# Editing a Nanobody Against UPF0102 Protein C900_02111, Residue by Residue

The target is UPF0102 protein C900_02111, from Bacteroidota; the sequence shown may be one domain of it.

Target sequence: MPKDKKTKTSSRKQEASHQKTGREGEAAACDFLIKKGYEILETNYRYKKSEIDIIAKKEQLLVFIEVKTKSYSSFGYPEEAVNTRKAQKVIEGAENYIYELNWEKNIRFDIIAIDNSTNEILHLEDAFY

Starting nanobody, the first working design: QVKLEESGGGLVQAGGSLRLSCAASERRVSYRPVAWFRQAPGAEREFVAVIKPLGVGAYYADSVKGRFTISRDNAKVTVYLQMNNLKREDTAVYFCAVLSDGSDITNPAEYDYWGQGTQVTVSS

Co-folded model of the target and the binder:
């Protein structure tokens, strides 16, 4: 009585990872942004000592995004995400990107925080004060 | 609510100089283009100059190129307009403004937040 179904040993079992890696988190952030109407322009943009995880655009707004993929504070307080030295490095990279693109309109700096345990995504707009 | 405060206007002889300041209440203004517009009596607001986010470049109306320089100090969240070799036709109320979500950086209708204006009068 064996089988009435075509055998398929689909081993599409995902890696048994219940935690997202940094690259998986960045990919999830890109998908999230695309669903919110953003166009992804760059990932892992580097200039001198700066690295910007995602550069995206929505309408006339250019956005520079830092992705956090650990157990982020459940309330999304970005004090550590806006470390002064880290922020200065991101701003330096953004300045160069604006110059190279000849971007003339508004910019914004965001954080996307992903909780690895729940897969919850928190989008903190305008996170660099 | 962004607040802008212009200062530095006044009466000056033709050929003289003035420096206008536009102080913003919110640090995020450094991430937005800020423009100077001017309005002479009975005229519409006229584009003068705009500075890009973070100070990475600027554009000028043809009538002021070579005489006016726009700059910004991101730490003080202040935009400046250095006006040299002033002419009688530069007499106007000068306004600073912050770009909204619009696309035409020279069109005053694309600007959301405006200062109160500062008078510049150039005499002979």
């Amino acid at each position: 009585m064996p089988k009435d179904k075509k055998t398929k040993t689909s081993s599409r079992k995902q890696e048994a990872s219940h935690q997202k890696t940094g690259r998986e988190g960045e990919a999830a952030a890109c998908d999230f942004l695309i669903k919110k109407g953003y166009e992804i322009l760059e990932t892992n943009y580097r200039y001198k000592k700066s690295e910007i995880d995602i550069i995206a655009k929505k309408e006339q707004l250019l956005v520079f995004i830092e992705v956090k993929t650990k157990s982020y504070s459940s309330f999304g307080y970005p004090e550590e995400a806006v470390n002064t030295r880290k922020a200065q490095k991101v701003i330096e990279g953004a300045e160069n990107y604006i110059y190279e693109l000849n971007w003339e309109k508004n910019i914004r700096f965001d954080i996307i925080a992903i909780d690895n345990s729940t897969n919850e995504i928190l989008h903190l707009e305008d996170a660099f004060y | 609510q962004v607040k802008l405060e212009e200062s530095g206007g006044g009466l000056v002889q033709a050929g003289g100089s003035l420096r206008l300041s536009c102080a913003a209440s919110e640090r995020r203004v450094s991430y937005r283009p800020v423009a100077w517009f001017r309005q002479a009596p009975g005229a519409e607001r006229e584009f003068v100059a705009v500075i890009k986010p973070l100070g990475v470049g600027a554009y000028y109306a043809d009538s002021v190129k070579g005489r006016f320089t726009i700059s910004r100090d991101n730490a003080k969240v202040t935009v400046y307009l250095q006006m040299n070799n002033l002419k009688r036709e530069d007499t106007a109320v000068y306004f600073c403004a912050v770009l909204s979500d619009g696309s035409d950086i020279t069109n005053p209708a694309e600007y959301d937040y405006w200062g109160q204006g500062t008078q510049v009068t150039v005499s002979s």

Every structure and every effect on binding described here is a presumably reasonable guess from a structure prediction model, not a laboratory measurement. Residues are numbered sequentially along each chain as shown, not by an antibody numbering scheme.

## Pro53→Lys

The first candidate carries the edit Pro53→Lys, in CDR2 of the binder, and its computed binding goes down sharply. In the working design, Pro53 rests against the target's Ile107, a nonpolar residue. With lysine there, the model no longer settles on a trustworthy placement of the binder, so there are no new contacts to read. A likely reason is that a charged side chain is a poor replacement for a compact nonpolar one beside an isoleucine. The edit is dropped, and the starting nanobody remains the working design.

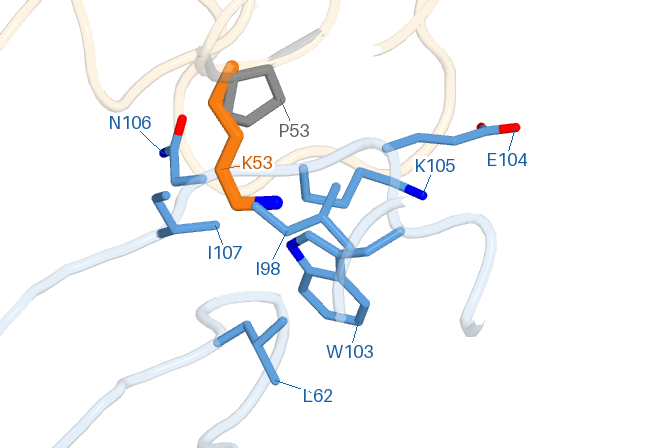
Pro53→Lys laid onto the earlier design's pose, with the old side chain gray, the new one orange and target residues including Ile107, Lys105 and Asn106 blue. Each close-up shows one of several predicted models, with close polar atoms joined by dashes; some don't hold up in repeat predictions, and the text doesn't count them.

## Arg32→Tyr

Next comes Arg32→Tyr, in CDR1, and again computed binding falls a long way. The binder's Arg32 lies against the target's Asn106, a polar residue. Tyrosine replaces a long, positively charged side chain with an uncharged aromatic ring, and the predicted complex loses its definite arrangement. The loss of charge may matter, but one packing contact with an asparagine is not enough to explain so large a drop. Arg32 stays.

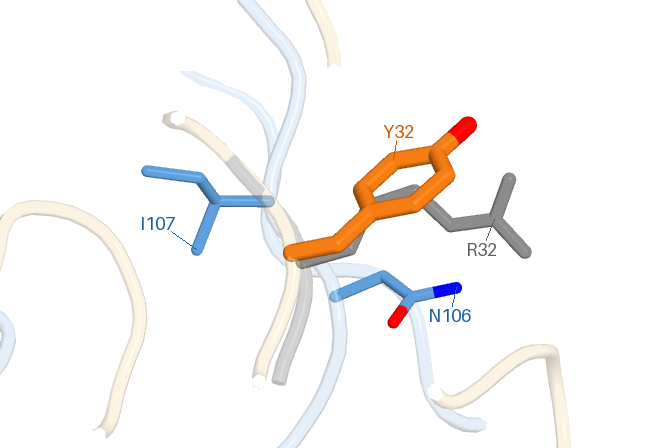
Arg32→Tyr beside the target's Asn106 and Ile107.

## Pro33→Trp

Pro33→Trp, one position along in CDR1, also sends computed binding far down. The binder's Pro33 sits against the target's Lys105 and Asn106. Tryptophan is much larger, and the model finds no dependable way to dock the candidate that carries it. The plainest inference is one of size: a place filled by a small proline may not have room for two fused rings. The working design is unchanged.

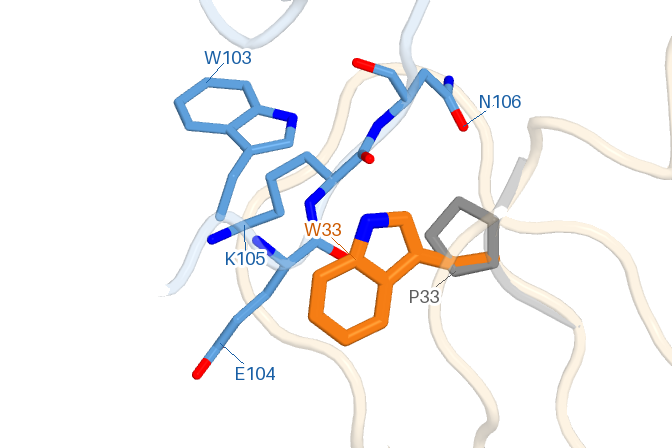
Pro33→Trp laid onto the earlier design's pose, near the target's Lys105, Asn106, Glu104 and Trp103.

## Ser103→Lys

With Ser103→Lys, in CDR3, computed binding goes up. The backbone of binder residue 103 hydrogen-bonds to the target's Lys105 both before and after the edit. What the lysine adds is packing against the target's Gln60, which the serine does not make. Elsewhere, the binder's Arg28 gives up its packing on the target's Tyr129 but keeps its salt bridge to Asp126. The gain probably reflects a longer side chain reaching a polar neighbor that the short serine leaves alone. This edit is carried forward, so the working design now has Lys103.

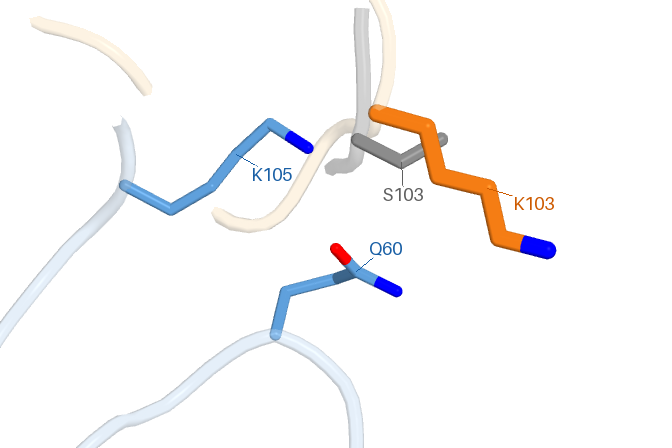
Ser103→Lys beside the target's Gln60 and Lys105.

## Leu99→Phe

Leu99→Phe, also in CDR3, is tried on top of Lys103, and computed binding rises again. Both leucine and phenylalanine pack on the target's Lys105, so the contact keeps its partner while the side chain changes character. The surroundings shift too: the binder's Arg28 regains its packing on Tyr129, while Lys103 loses both its packing on Gln60 and its backbone hydrogen bond to Lys105. Since contacts are both gained and lost, the list alone does not account for the improvement. One possibility is that an aromatic ring makes a better partner for the lysine's long, positively charged side chain. The working design now carries Lys103 and Phe99.

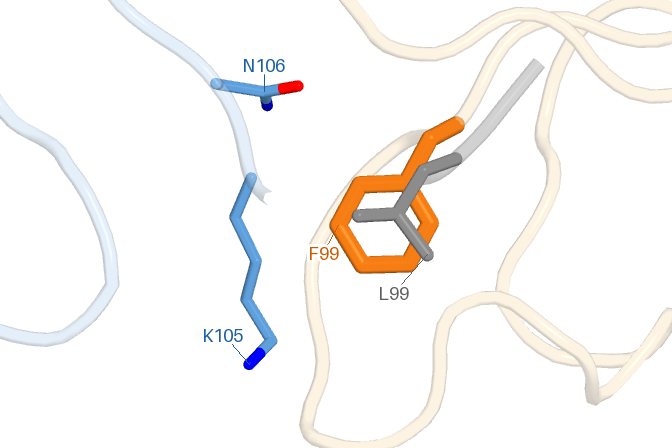
Leu99→Phe beside the target's Lys105 and Asn106.

## Arg28→Tyr

The candidate with Arg28→Tyr, in CDR1, does far worse in computed binding. The binder's Arg28 is busy: it forms a salt bridge with the target's Asp126, its side chain hydrogen-bonds to that residue's backbone, and it packs on Asp126 and Tyr129. Tyrosine has no positive charge with which to answer the aspartate, and the model cannot place this candidate with any assurance. Losing the charge pair is the likeliest cause. Arg28 is kept.

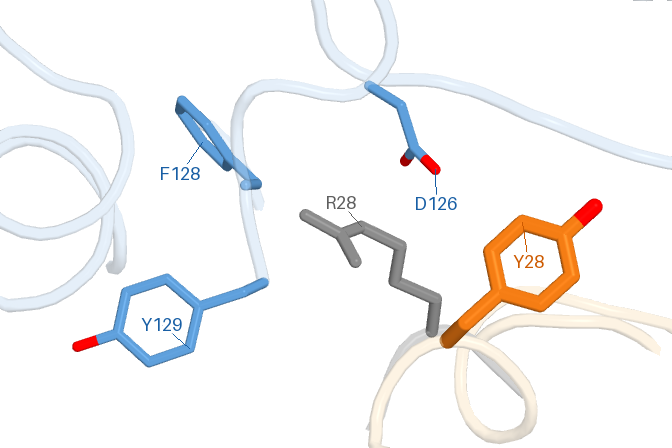
Arg28→Tyr laid onto the earlier design's pose, near the target's Asp126, Phe128 and Tyr129.

## Tyr31→Leu

Now Tyr31→Leu, in the middle of CDR1: computed binding goes up by a large margin. Tyr31 packs on the target's Ile107 and Phe109, and its backbone hydrogen-bonds with the backbone of Ile107. Leucine keeps all of this and adds packing on Tyr129.

Neighboring binder residues respond as well. Ser30 and Leu54 both come to pack on the target's Tyr129, and Lys52 forms a salt bridge with Glu104, though Arg28 loses its own packing on Tyr129. A compact, wholly nonpolar side chain seems to suit this patch of isoleucine, phenylalanine and tyrosine. The edit joins the working design, which now carries Lys103, Phe99 and Leu31.

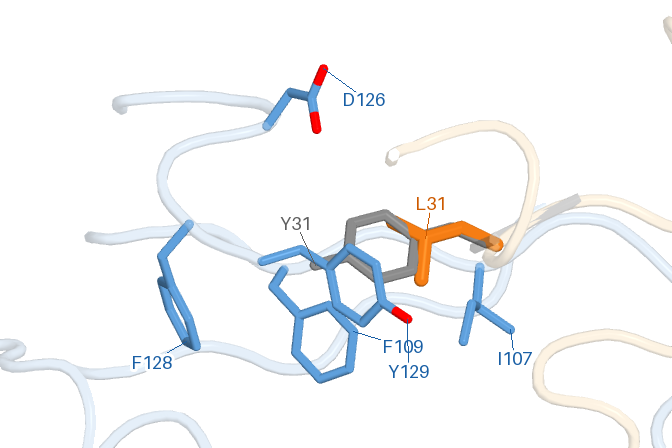
Tyr31→Leu among the target's Ile107, Phe109, Tyr129, Phe128 and Asp126.

## Leu54→Ile

Leu54→Ile, in CDR2, is about as small as an edit can be, yet computed binding drops steeply. Leu54 packs on the target's Glu95, Ile107 and Tyr129. Isoleucine keeps all three contacts and even adds Ile98, so counting neighbors would suggest the opposite result. The contacts do not explain it. Leucine and isoleucine are equally greasy but differently branched, so the fit of the side chain's shape may be what suffers. Leu54 stays.

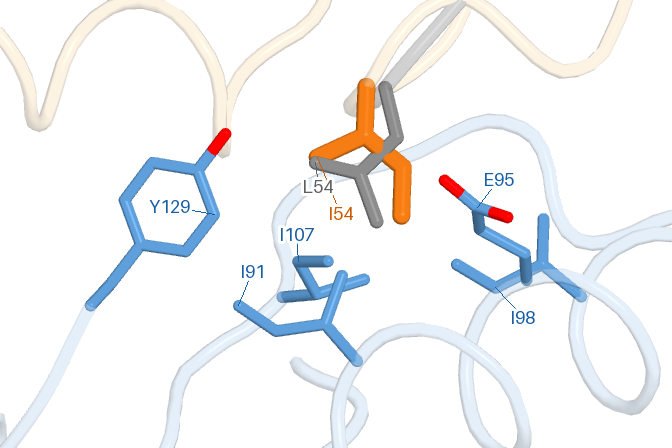
Leu54→Ile near the target's Glu95, Ile98, Ile107, Tyr129 and Ile91.

## Pro33→Trp, on the Current Working Design

Pro33→Trp returns, this time alongside Lys103, Phe99 and Leu31, and computed binding again goes far down. Pro33 still sits against the target's Lys105 and Asn106, and the tryptophan version still has no arrangement the model can commit to. The three edits made since the first attempt do not rescue it, which fits the idea that this spot is too tight for so bulky a side chain. Proline remains.

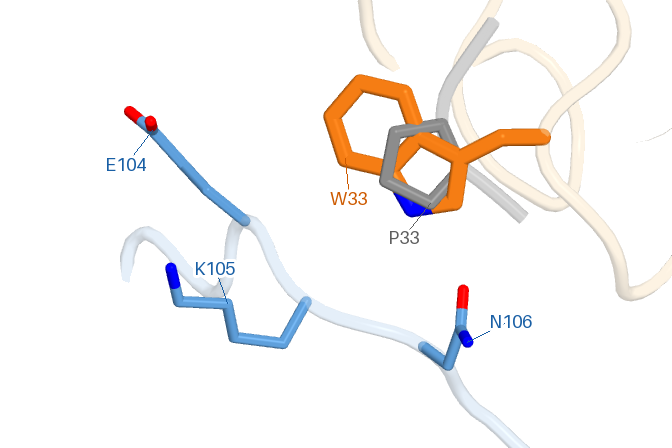
Pro33→Trp in the updated design, near the target's Glu104, Lys105 and Asn106.

## Gly102→Leu

Gly102→Leu, in CDR3, brings another large fall in computed binding. Residue 102 of the binder is only marginally near the target's Gln60 and Lys105, and leucine comes no closer. The changes are in its neighbors: the binder's Asp101 gains a hydrogen bond to Asn106 and is no longer close to the like-charged Glu59, while Ile105 loses its packing on Lys105. These mixed changes do not explain such a big loss. Glycine is unusually flexible, so a side chain here may disturb the shape of the loop. Gly102 is retained.

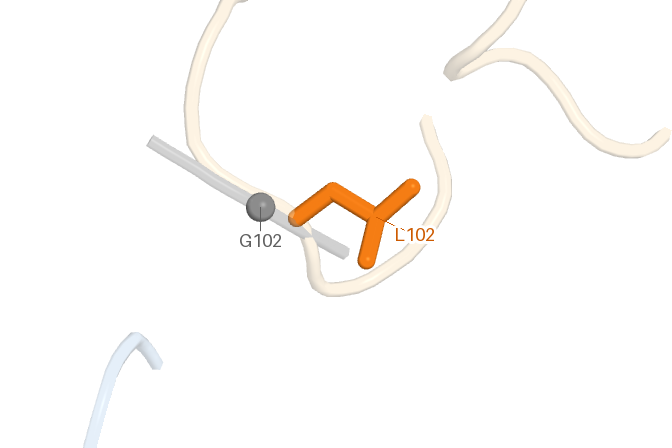
Gly102→Leu, at a point where no target residue is close enough to be drawn.

## Phe99→Leu

Phe99→Leu puts the original residue back at position 99 while keeping Lys103 and Leu31, and computed binding goes down, though not drastically. Leucine still packs on the target's Lys105. The binder's Lys103 even recovers its packing on Gln60, and Asp101 moves out of the neighborhood of Glu59, so the contacts again give no obvious reason for a loss. The result does agree with the earlier exchange: in both backgrounds, the aromatic residue is favored over leucine against Lys105. Phe99 stays.

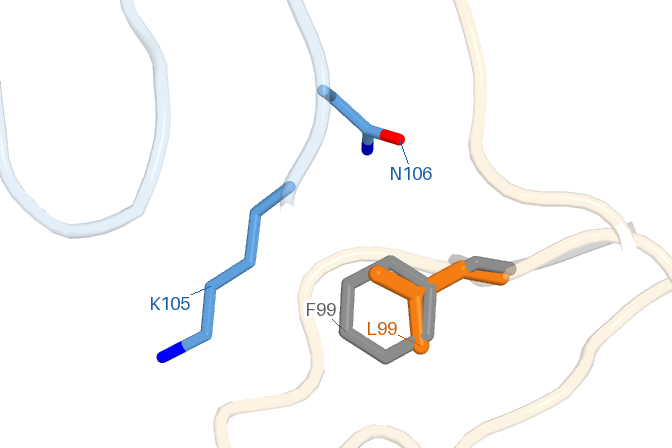
Phe99→Leu beside the target's Lys105 and Asn106.

## Leu31→Asn

For Leu31→Asn, computed binding falls heavily. Asparagine preserves the backbone pairing with the target's Ile107 and the packing on Ile107 and Phe109, and its side chain gains a hydrogen bond to the backbone of Tyr129. In exchange, the packing on Tyr129 disappears, both from residue 31 and from the binder's Ser30, while Leu54 picks up Ile98. One new hydrogen bond apparently does not repay the cost of putting a polar side chain on a nonpolar patch. The working design keeps Leu31.

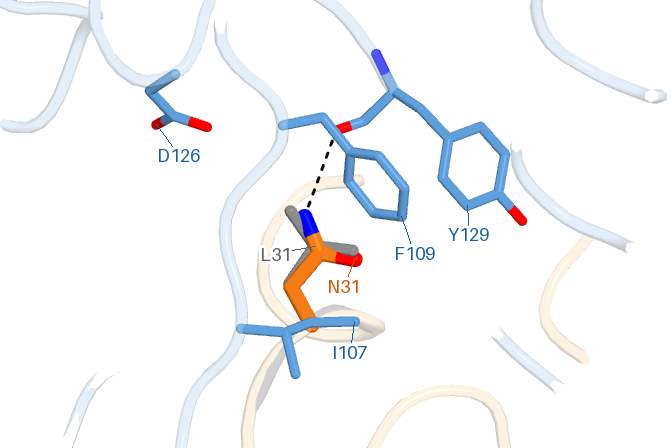
Leu31→Asn with the old binder laid onto the new pose, near the target's Ile107, Phe109, Tyr129 and Asp126.

## Val56→Tyr

Val56→Tyr, in CDR2, lowers computed binding, by a clear but not extreme amount. The binder's Val56 packs on the target's Glu95, Ile98 and Tyr99. The much larger tyrosine keeps only Glu95. Here the contacts and the outcome agree: the bigger side chain probably cannot settle where the small valine does, and two of its three partners are lost. Val56 stays.

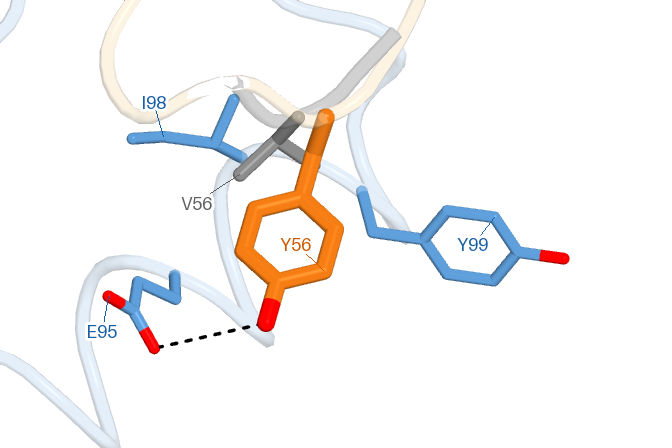
Val56→Tyr near the target's Glu95, Ile98 and Tyr99.

## Ser100→Asn

Ser100→Asn, in CDR3, leaves computed binding about where it was. The binder's residue 100 meets the target through its backbone, which hydrogen-bonds to Asn106, and that bond is there with either side chain. Exchanging one small polar side chain for another probably matters little when neither takes a direct part. With no improvement to bank, the working design keeps Ser100.

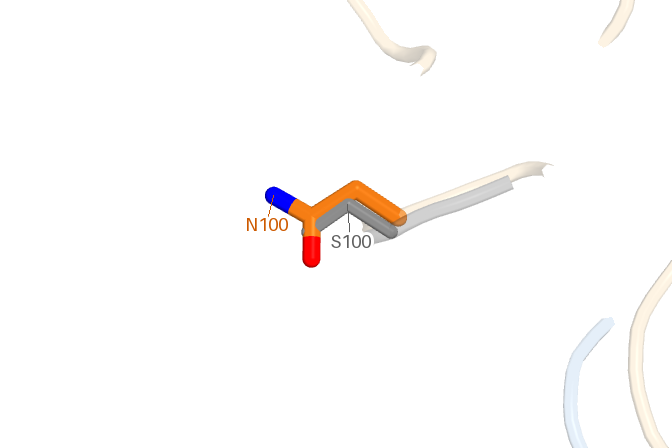
Ser100→Asn, whose side chain has no target residue close enough to be drawn.

## Pro33→Lys

Position 33 is edited once more, now as Pro33→Lys, and computed binding goes down severely. Against the target's Lys105 and Asn106, lysine leaves the model without a convincing placement, as tryptophan does. Both replacements are larger than proline, and lysine also brings a positive charge up to the target's own Lys105, which would be expected to repel it. Pro33 remains.

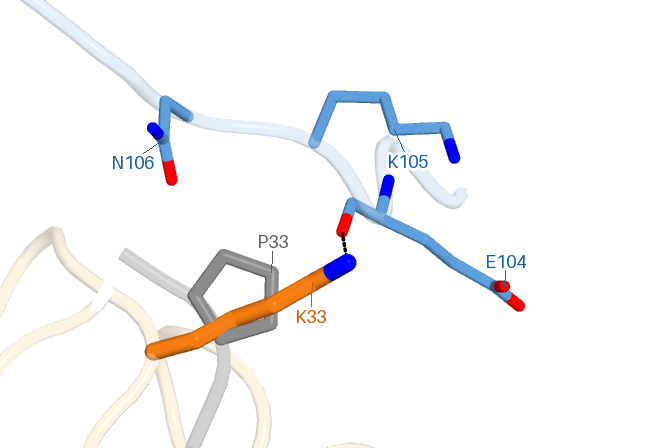
Pro33→Lys near the target's Glu104, Lys105 and Asn106.

## Ser30→Phe

Ser30→Phe, in CDR1, makes almost no difference to computed binding. Serine packs on the target's Tyr129, and so does phenylalanine. Around it, the binder's Leu54 gains packing on Ala94 and Ile98, while Ile105 loses its packing on Lys105. A larger aromatic side chain is evidently tolerated here, but it brings no predicted benefit, perhaps because the small gains and losses offset each other. Ser30 is kept.

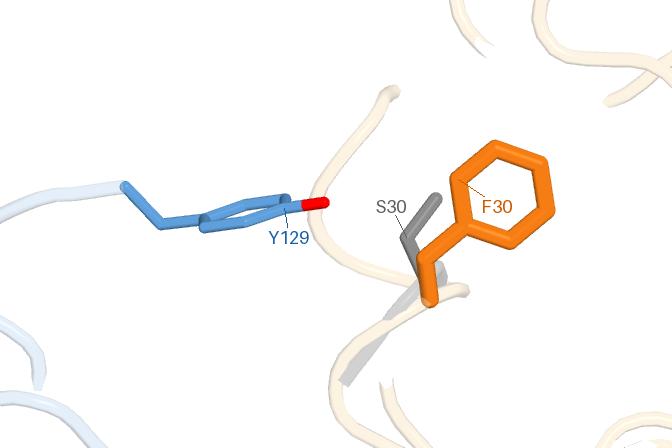
Ser30→Phe beside the target's Tyr129.

## Leu31→Trp

With Leu31→Trp, computed binding plunges. Tryptophan keeps the backbone pairing with the target's Ile107 and the packing on Ile107 and Phe109, and it reaches Ile91, but it loses Tyr129. The neighborhood pays as well: the binder's Arg28 loses its hydrogen bond to the backbone of Asp126, Ser30 leaves Tyr129, and Lys52 loses its salt bridge with Glu104. In return, Arg28 packs on Tyr129 and Leu54 on Ile91. Tryptophan is nonpolar enough for this patch, so its size is the likelier problem. Leu31 holds its place.

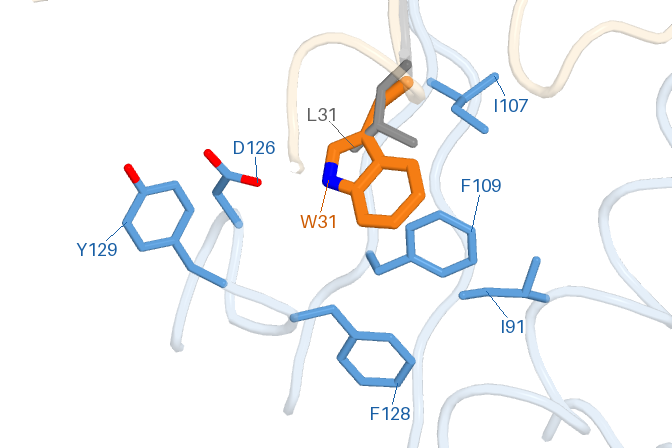
Leu31→Trp among the target's Ile91, Ile107, Phe109, Tyr129, Phe128 and Asp126.

## Lys103→Glu

Lys103→Glu reverses the charge at a CDR3 position edited earlier, and computed binding goes far down. In the working design, Lys103 is only loosely near the target's Gln60 and Lys105. Glutamate holds no lasting contact at all, the whole binder shifts, and the salt bridge between its Lys52 and the target's Glu104 is lost. Simple charge pairing with Lys105 would have favored glutamate, so the contacts do not fully explain the result. The target's acidic Glu59 and Glu104 are part of the same site and may make a negative charge unwelcome. Lys103 stays.

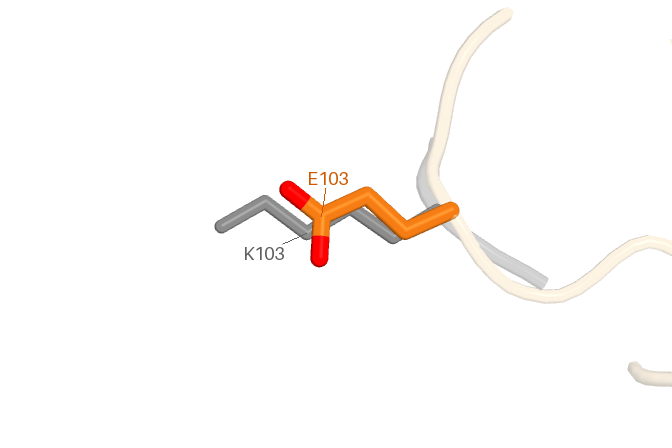
Lys103→Glu with the old binder laid onto the new pose, where no target residue is close enough to be drawn.

## The Best Design

The best design overall is the starting nanobody with Ser103→Lys/Leu99→Phe/Tyr31→Leu, and its computed binding is far above the start.

Final sequence: QVKLEESGGGLVQAGGSLRLSCAASERRVSLRPVAWFRQAPGAEREFVAVIKPLGVGAYYADSVKGRFTISRDNAKVTVYLQMNNLKREDTAVYFCAVFSDGKDITNPAEYDYWGQGTQVTVSS

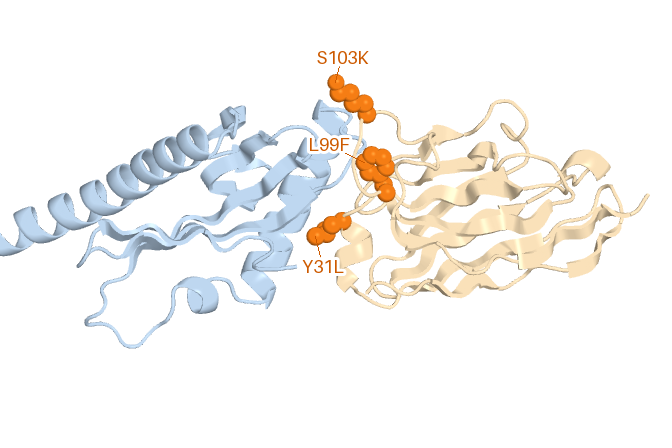
The whole final complex, with the target pale blue, the binder pale orange and the side chains that differ from the start shown as orange spheres.

## What This Target Wants from a Binder

The predictions favor a binder that meets the nonpolar patch around the target's Ile107, Phe109 and Tyr129 with compact, greasy side chains. Position 31 is the clearest case: leucine is preferred over tyrosine, asparagine and tryptophan, so the side chain there should be nonpolar but not too large. Position 54 favors leucine, and even isoleucine is costly, for reasons the contacts do not show. Pro53 belongs beside Ile107, where lysine fares badly. Val56 suits its place near Ile98 and Tyr99 better than a bulky tyrosine does.

Charge matters at the edges. Arg28 pairs with the target's Asp126, and the predictions favor keeping that positive charge. Arg32, beside Asn106, should also stay, although only tyrosine has been tried in its place. At position 103, lysine is preferred over both serine and glutamate, so a long, positively charged side chain looks suitable and a negative one looks risky. Lys52, which reaches Asn102 and Glu104, appears useful in the final model but is never edited, so its importance is untested.

Against the target's Lys105, phenylalanine at position 99 is favored over leucine in both comparisons. Pro33 should remain small and uncharged, since tryptophan and lysine both fail there. Gly102 is best left without a side chain, at least judging by leucine. Positions 30 and 100 are more forgiving: phenylalanine and asparagine, respectively, change little, so neither position looks like a promising source of gains from those edits.

The broader lesson is to match size and polarity to the patch being touched, and not to trust a longer list of contacts by itself. Isoleucine at position 54 gains a neighbor and asparagine at position 31 gains a hydrogen bond, yet both are predicted to bind far worse.